# Editing a minibinder against a Prevotella DUF86 protein

The starting design, a 94-residue minibinder, lay with its fourth helix against a largely helical face of a DUF86 domain-containing protein from unclassified Prevotella.

Target sequence: MREPLKDKNRLEHIVSAIDIILDRAAGMSLEELTADRMLYGGIVYHTMIIGEAAYKLSQEFVTTHPETPWVKIADMRHHLVHGYYQVDAHIVWLVIQNNLRPLREQVSRYLSETDWEEWEKQKFTPQTNPNRK

Starting binder: SSSSNARLRRKLRRLAARWVAAGNDPPLLRAVLEEFVDLAEEARRARGGRSEEVEELVREAREALSEHPEETDGVPMSWDISFFIARLIRILEQ

Folding the sequences together gives this model.
């Protein structure tokens, strides 16, 4: 069970990670993205932070914001890694090109429109995720 | 063949570029996914149906189309398209 108290922080982590990635890698070709291994490693790390933060959102937040595909975002790691210790740079690059800006816009809107004082007063839902079986 | 793979890679790159230019318009995203399925089927035929990886990719892409046939929200589909395109490019580079 993930608690609603931390949902705001998780969304802020998503926006921060997106901003870090886009600041350094927007407009890069695939070749440019992978040319500096330290930069690329940092980009991959922040991409995985987005997935982890989405995974940790409360069930209450996920079910009330279904426009964002939280499960697909949380499972991004399964698409990033293929073979032994390899990260698929095509996925990282395509996500940067096509998915991060729309996600940032959605999450920023959720941050601005939610009454966080009221949201954070909610009790945990004892039910587990309905897809978890 | 390497010639067939090179042609498919060029088509995939063109498809990806068209998608980036079109944004998250749901009818355009569905059209992009439909074109992706056509390209994946071409890759499947080129391999005579013997690549389990390509068979799985085609199946998953068709499921994405059929699970939400009237979907007007393109955001879940756009994540699928990114994952599918990257996977097929990797397959064609093998």
């Amino acid at each position: 069970m993930r608690e609603p108290l931390k949902d705001k922080n998780r969304l802020e982590h998503i926006v921060s990670a997106i901003d870090i990635i886009l600041d350094r890698a927007a407009g890069m070709s695939l070749e440019e993205l992978t040319a500096d291994r330290m930069l690329y490693g940092g980009i991959v790390y922040h991409t995985m932070i987005i997935g982890e933060a989405a995974y940790k959102l409360s069930q209450e937040f996920v079910t009330t914001h279904p426009e964002t595909p939280w499960v697909k975002i949380a499972d991004m790691r399964h698409h990033l890694v293929h073979g032994y210790y390899q990260v698929d740079a095509h996925i990282v690059w395509l996500v940067i090109q096509n998915n991060l800006r729309p996600l940032r816009e959605q999450v920023s809107r959720y941050l601005s429109e939610t009454d966080w004082e009221e949201w954070e007063k909610q009790k945990f839902t004892p039910q587990t995720n309905p897809n978890r079986k | 063949s390497s010639s067939s793979n090179a042609r498919l890679r060029r088509k995939l790159r063109r498809l990806a570029a068209r998608w980036v230019a079109a944004g998250n318009d749901p009818p355009l995203l569905r059209a992009v996914l439909e074109e992706f399925v056509d390209l994946a089927e071409e890759a499947r035929r080129a391999r005579g149906g013997r690549s389990e990886e390509v068979e799985e990719l085609v199946r998953e892409a068709r499921e994405a189309l059929s699970e939400h046939p009237e979907e007007t929200d393109g955001v879940p589909m756009s994540w699928d398209i990114s994952f599918f395109i990257a996977r097929l490019i990797r397959i064609l580079e093998q």

On that helix, binder Trp79 packed among target residues including Pro69, Ile73 and Met76, while binder Asp80 formed a salt bridge with target Lys72. The binder's first helix and following loop reached target Asn98 and Pro102.

All structures and binding effects were computed, not measured. Below, edited residues belong to the binder and their contacts to the target.

## 1. Positions 86 and 90

The first step changed Ala86, which touched His90 and Ile91, to Val, and Arg90, which had no stable partner, to Glu. The variant was predicted to be far less able to bind. No reliable placement emerged, so contacts could not explain the loss.

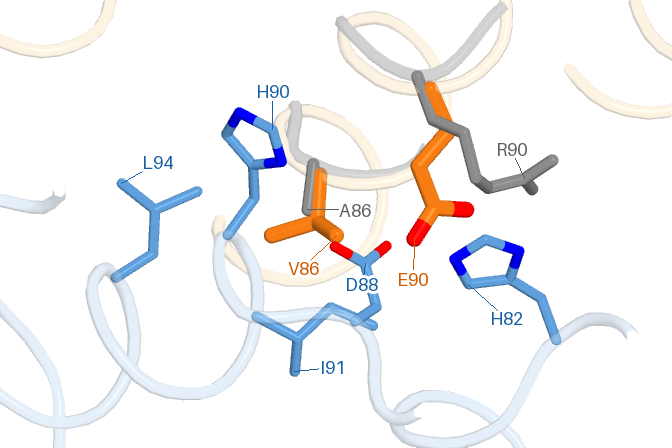
Ala86 to Val and Arg90 to Glu, overlaid on the earlier pose near target His82, His90 and Ile91, with old side chains gray, new ones orange and target residues blue. Each close-up shows one of several predicted models, with close polar atoms joined by dashes; the discussion ignores those that don't recur across predictions.

## 2. Positions 54 and 82

Val54 to Ala, away from the interface, accompanied Ser82 to Val, where serine had hydrogen-bonded to Asn99. This sequence was predicted to bind more tightly and became the running best. Val82 only grazed Ile91, Val95 and Asn99, but the binder's first helix gained contacts with target His90, Trp93 and Leu94. Valine may have suited these largely hydrophobic surroundings.

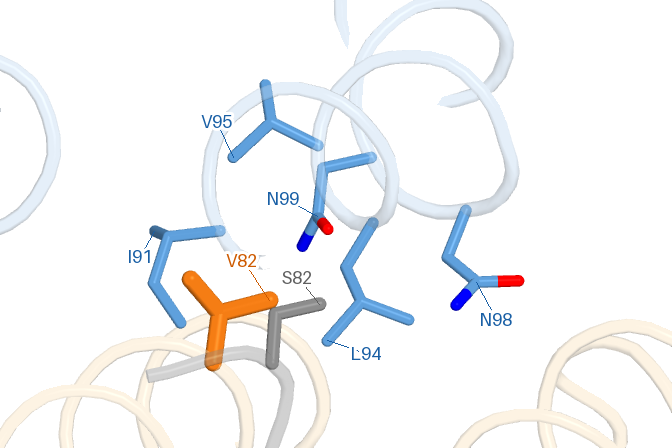
Ser82 to Val near target Ile91, Val95 and Asn99.

## 3. Positions 75 and 76

The edits were Val75 to Met and Pro76 to Ser. Valine had touched Gln106, while proline brushed Glu67, Pro69 and Lys72. The computed verdict was improved binding, and both edits were kept. Met75 reached Pro69 and Leu103 as well as Gln106, and Ser76 hydrogen-bonded to Lys72. Either could have outweighed the loss of the first-helix contacts just gained.

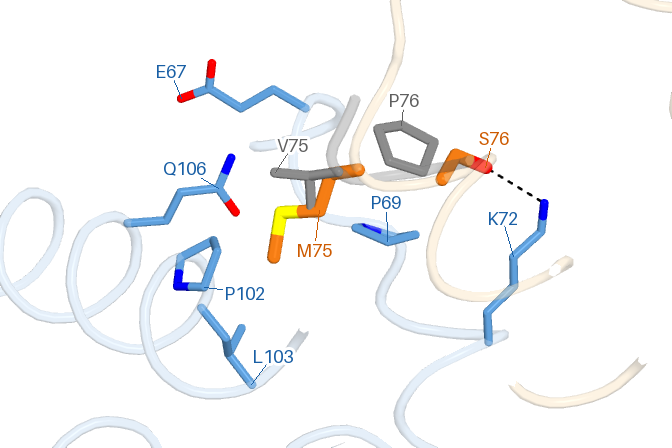
Val75 to Met and Pro76 to Ser near target Pro69, Lys72, Leu103 and Gln106.

## 4. Positions 16 and 78

This step paired Ala16 to Pro with Ser78 to Phe. Alanine had grazed Leu94, and serine had hydrogen-bonded to Asn98 and Asn99. The variant was expected to be much less able to bind and had no dependable pose. Proline may have disrupted the first helix, and phenylalanine could not replace serine's side-chain hydrogen bonding.

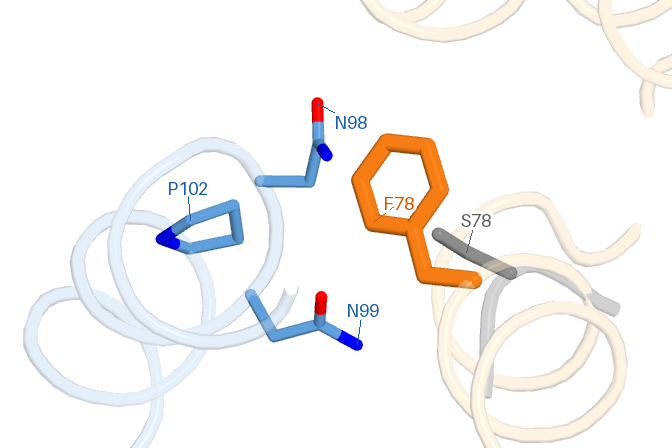
Ser78 to Phe near target Asn98, Asn99 and Pro102.

## 5. Positions 20, 80 and 83

The edits were Val20 to Asn, Asp80 to Gln and Phe83 to Gln. Valine had touched Gln97, aspartate Lys72, and phenylalanine Met76 and His79. This sequence was modelled as binding far more loosely. Asn20 kept its contact, and Gln83 hydrogen-bonded to the Lys72 backbone but left Met76. Neutral Gln80 lost the salt bridge, one plausible cause.

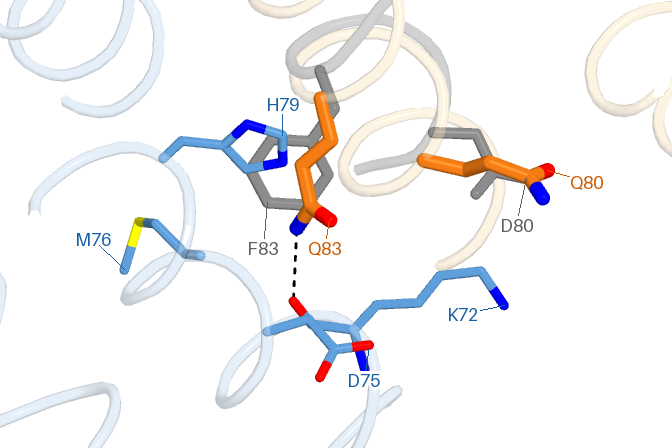
Asp80 to Gln and Phe83 to Gln near target Lys72, Met76 and His79.

## 6. Positions 19 and 24

Trp19 to Tyr came with Asn24 to Thr. Tryptophan had contacted Leu94, Asn98 and Asn99, and asparagine Pro102. The predicted verdict was improved binding, giving a new running best. Tyr19 kept a backbone hydrogen bond to Asn98 and added a hydrogen bond to Asn99, while Thr24 stayed on Pro102. The first helix also regained Trp93, suggesting closer seating.

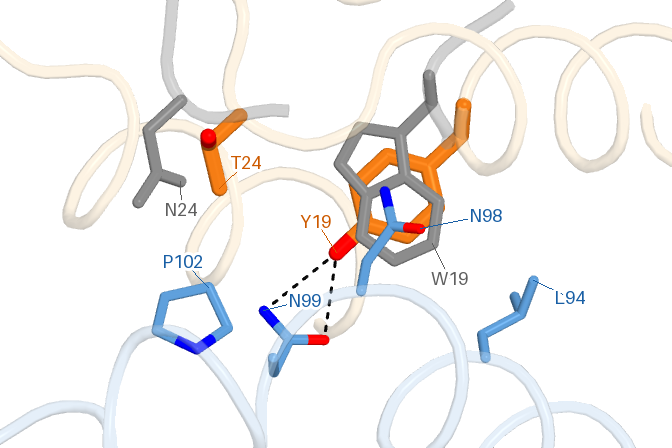
Trp19 to Tyr and Asn24 to Thr near target Leu94, Asn98, Asn99 and Pro102.

## 7. Positions 24 and 75

This step changed Thr24, on Pro102, to Ile, and Met75, against Pro69, Pro102, Leu103 and Gln106, to Trp. The variant was predicted to be much less able to bind. Both kept their partners and Trp75 added Thr68, but binder Ala16 and Val82 lost target Leu94 and Val95, respectively. Added bulk may have shifted the binder.

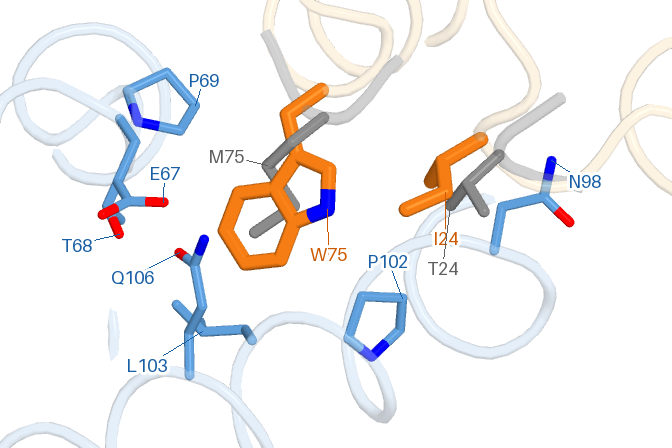
Thr24 to Ile and Met75 to Trp near target Thr68, Pro69 and Pro102.

## 8. Positions 19, 78 and 82

The edits were Tyr19 to Arg, Ser78 to Tyr and Val82 to Leu. Tyrosine had touched Leu94 and Asn98, valine Leu94 and Val95, and both tyrosine and serine had hydrogen-bonded to Asn99. This sequence was expected to bind far more loosely. Arg19 kept only the Asn99 bond, Tyr78 traded its bond for packing, and Leu82 lost Val95. Larger side chains probably crowded this patch.

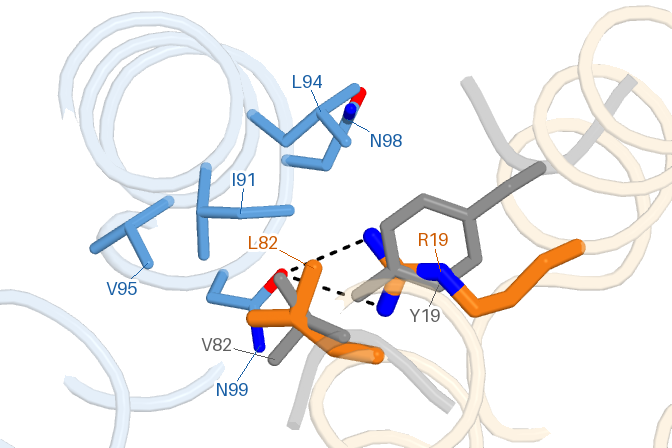
Tyr19 to Arg and Val82 to Leu near target Leu94, Val95 and Asn99.

## 9. Positions 86 and 90

Ala86 to Gly was paired with Arg90 to Met. Alanine had touched Ile91, while arginine by now lay against His82 and hydrogen-bonded to the His79 backbone. The computed verdict was essentially unchanged binding, so the running best stood. Gly86 made only glancing contact, and Met90 packed against Tyr84 and Val87, perhaps compensating for the lost bond.

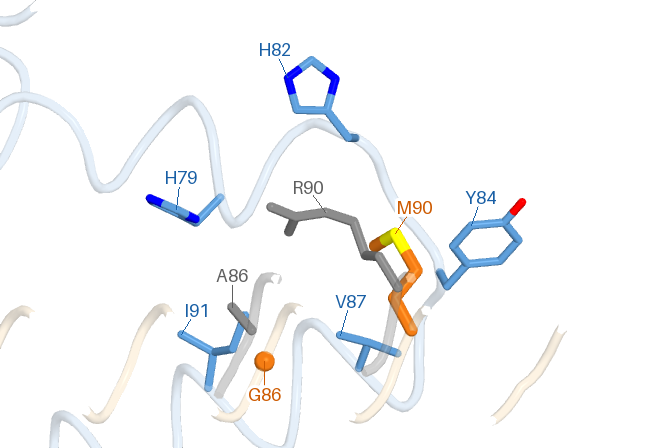
Ala86 to Gly and Arg90 to Met near target His79, Tyr84, Val87 and Ile91.

## 10. Positions 16 and 78

This step changed Ala16, on Leu94, to Met, and Ser78, hydrogen-bonded to Asn99, to Gln. The variant was predicted to be about as able to bind and was not kept. Met16 added His90, and Gln78 bonded to the Asn98 backbone instead, apparently an adequate polar substitute.

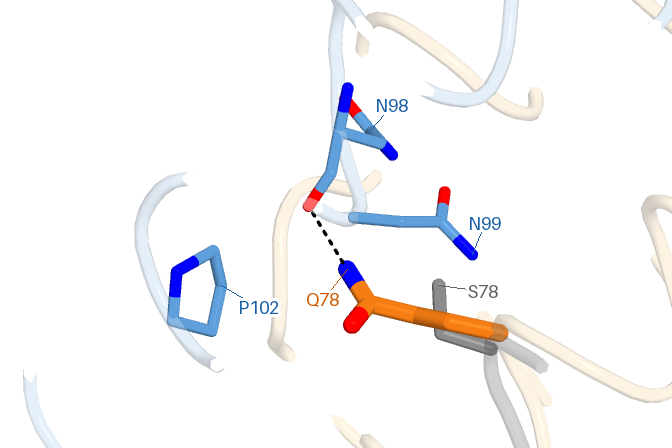
Ser78 to Gln near target Asn98 and Asn99.

## 11. Positions 79 and 93

Trp79 to Tyr accompanied Glu93 to Phe. Tryptophan had touched Pro69, Lys72, Ile73, Met76, Val95 and Asn99, whereas glutamate had no stable partner. Modelled binding was about as tight as before, and neither edit was kept. Phe93 also found no partner. Tyr79 lost Met76 and Val95 but hydrogen-bonded to the Asn99 backbone, possibly offsetting its smaller ring.

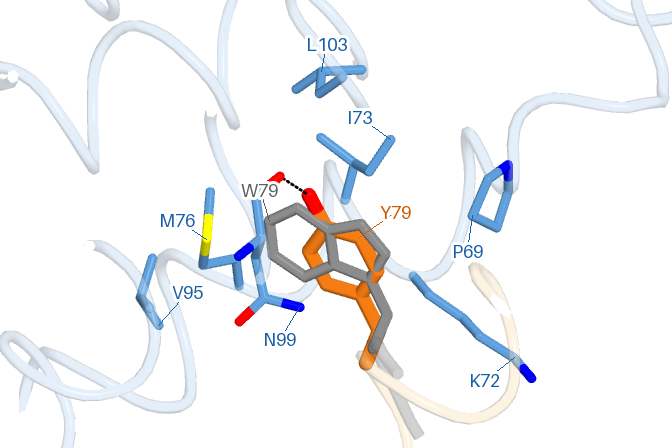
Trp79 to Tyr near target Pro69, Ile73, Met76 and Asn99.

## 12. Positions 82 and 83

The edits were Val82 to Glu, beside Leu94 and Val95, and Phe83 to Leu, beside Met76 and His79. The predicted verdict was greatly reduced binding. The contacts persisted, with Glu82 adding a hydrogen bond to the Val95 backbone and Leu83 reaching Lys72. Placing a charge among hydrophobic residues was a likely cost.

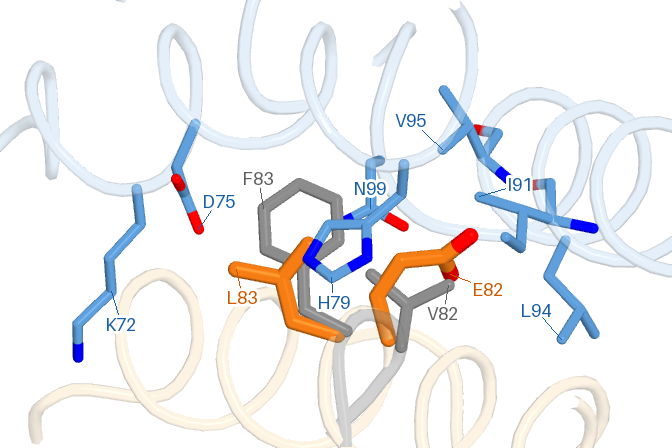
Val82 to Glu and Phe83 to Leu near target Lys72, His79, Leu94 and Val95.

## 13. Positions 51, 83 and 89

This step combined Ser51 to Asn, Phe83 to Ala and Ile89 to Met. Serine lay outside the interface, phenylalanine touched Met76 and His79, and isoleucine grazed Asp88, His90 and Ile91. The variant was predicted to be better able to bind and became the running best. Met89 packed against Val87 and His90. Ala83 made little contact, but binder Ala86 gained target His79, suggesting that removing the ring allowed a closer approach.

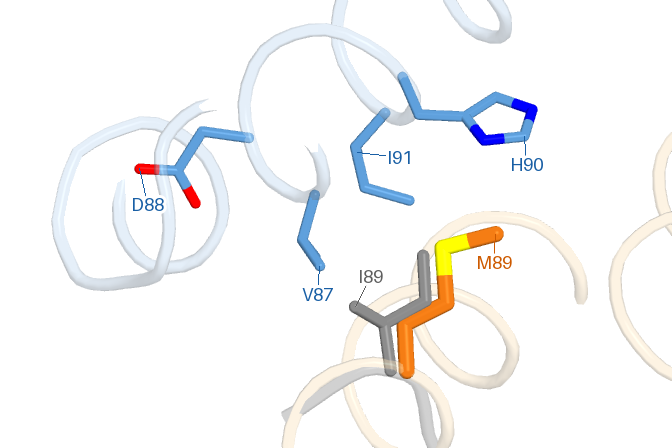
Ile89 to Met near target Val87, Asp88 and His90.

## 14. Positions 24 and 75

Thr24 to Gln, at Pro102, came with Met75 to Phe, in the patch spanning Pro69 to Gln106. This sequence was expected to bind with similar tightness and was set aside. Gln24 added a hydrogen bond to the Asn98 backbone and Phe75 added Thr68, yet these extra contacts brought no evident advantage.

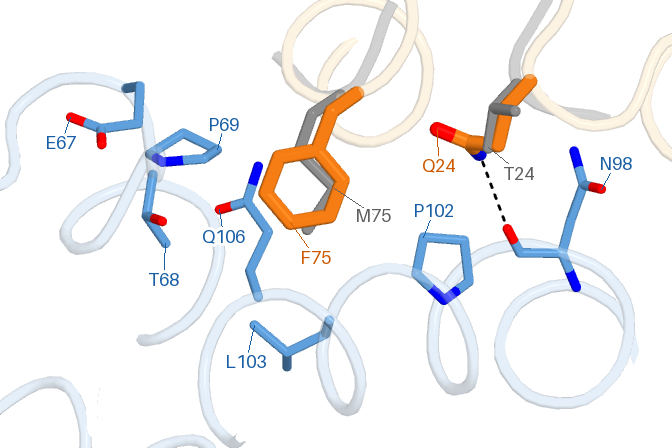
Thr24 to Gln and Met75 to Phe near target Thr68, Asn98 and Pro102.

## 15. Positions 24 and 79

This step changed Thr24, on Pro102, to Leu, and Trp79, against Pro69, Ile73, Met76 and Asn99, to Phe. The computed verdict was sharply reduced binding, with no reliable pose. Phenylalanine lacked both tryptophan's size and tyrosine's hydroxyl. However, leucine could also have been responsible, since hydrophobic isoleucine at 24 had likewise accompanied a large loss.

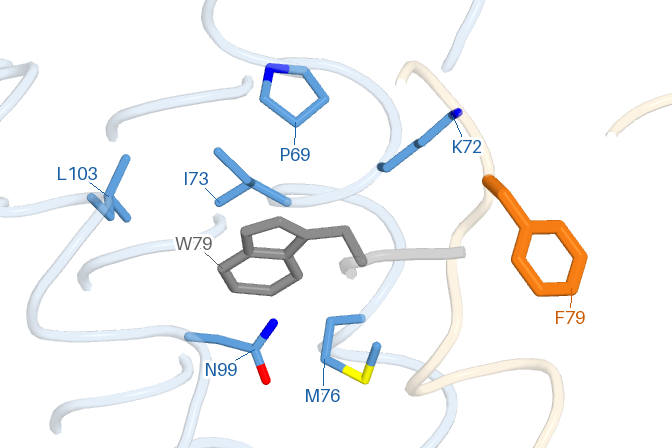
Trp79 to Phe, overlaid on the earlier pose near target Pro69, Ile73, Met76 and Asn99.

## 16. Positions 75, 78 and 90

The edits were Met75 to Tyr, Ser78 to Asn and Arg90 to Thr. Methionine had spanned Pro69 to Gln106, while serine and arginine had hydrogen-bonded to Asn99 and His79, respectively. The variant was predicted to be about equally able to bind and was not kept. Tyr75 traded Pro69 and Leu103 for a hydrogen bond to Glu105, Asn78 held Asn99 through a backbone bond, and Thr90 only brushed the target. Gains and losses may have balanced.

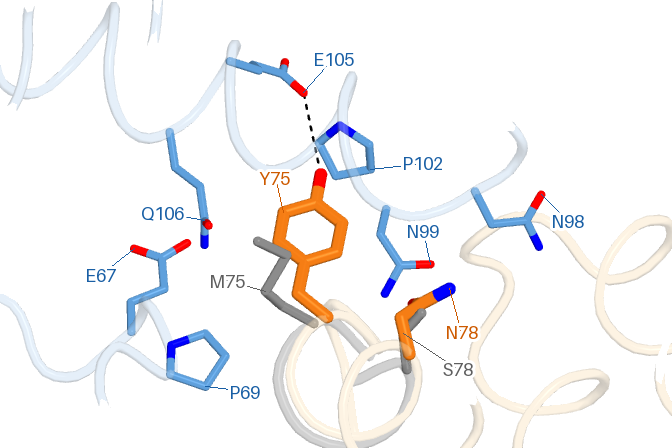
Met75 to Tyr and Ser78 to Asn near target Asn99, Pro102 and Glu105.

## 17. Positions 78, 80 and 82

This step combined Ser78 to Arg, Asp80 to Glu and Val82 to Ile. Serine had bonded to Asn99, aspartate had paired with Lys72, and valine had touched Met76 and Leu94. This sequence was modelled as binding more loosely. Glu80 kept the salt bridge, but Arg78 packed against Asn98 and Pro102 without hydrogen bonding, and Ile82 exchanged Met76 for Val95 and Asn99. Binder Thr24 lost target Pro102, possibly displaced by the arginine.

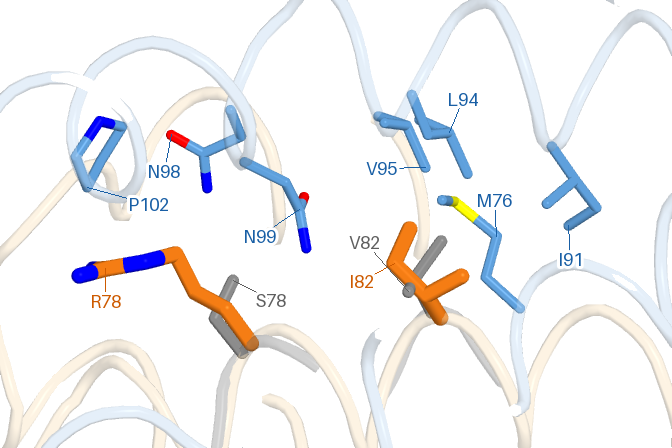
Ser78 to Arg and Val82 to Ile near target Leu94, Asn98, Asn99 and Pro102.

## The resulting design

The best design came from step 13 and also carried the edits of steps 2, 3 and 6. It was predicted to bind far better than the start, with a confidently modelled interface.

Final binder: SSSSNARLRRKLRRLAARYVAAGTDPPLLRAVLEEFVDLAEEARRARGGRNEEAEELVREAREALSEHPEETDGMSMSWDIVAFIARLMRILEQ

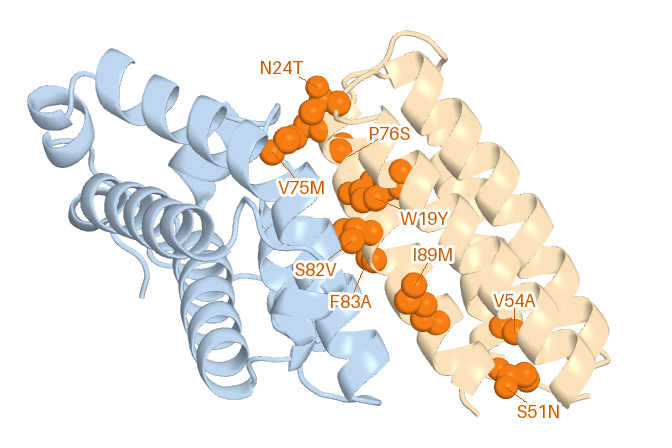
The final complex, with the target pale blue, the binder pale orange and side chains differing from the start as orange spheres.

## What the predictions favored

Edits always came in groups, so individual preferences remained inferences. The predictions favored tryptophan, or comparably tyrosine, at binder position 79 against target Pro69 and Ile73, with Asp80 and Ser76 engaging target Lys72. Binder Met75 covered the patch around target Leu103, where phenylalanine and tyrosine were also tolerated, and binder Met89 reached target Val87 and His90.

Target Asn98 and Asn99 appeared to want hydrogen-bonding partners, supplied by binder Tyr19 and a neutral polar residue at 78. Small side chains were favored at binder positions 82 (valine), 83 and 86 (alanine).

Changes to avoid, each seen only in variants predicted to bind worse, included aromatics or arginine at binder position 78, larger or charged residues at 82, leucine or isoleucine at 24, proline at 16 and loss of the charge at 80.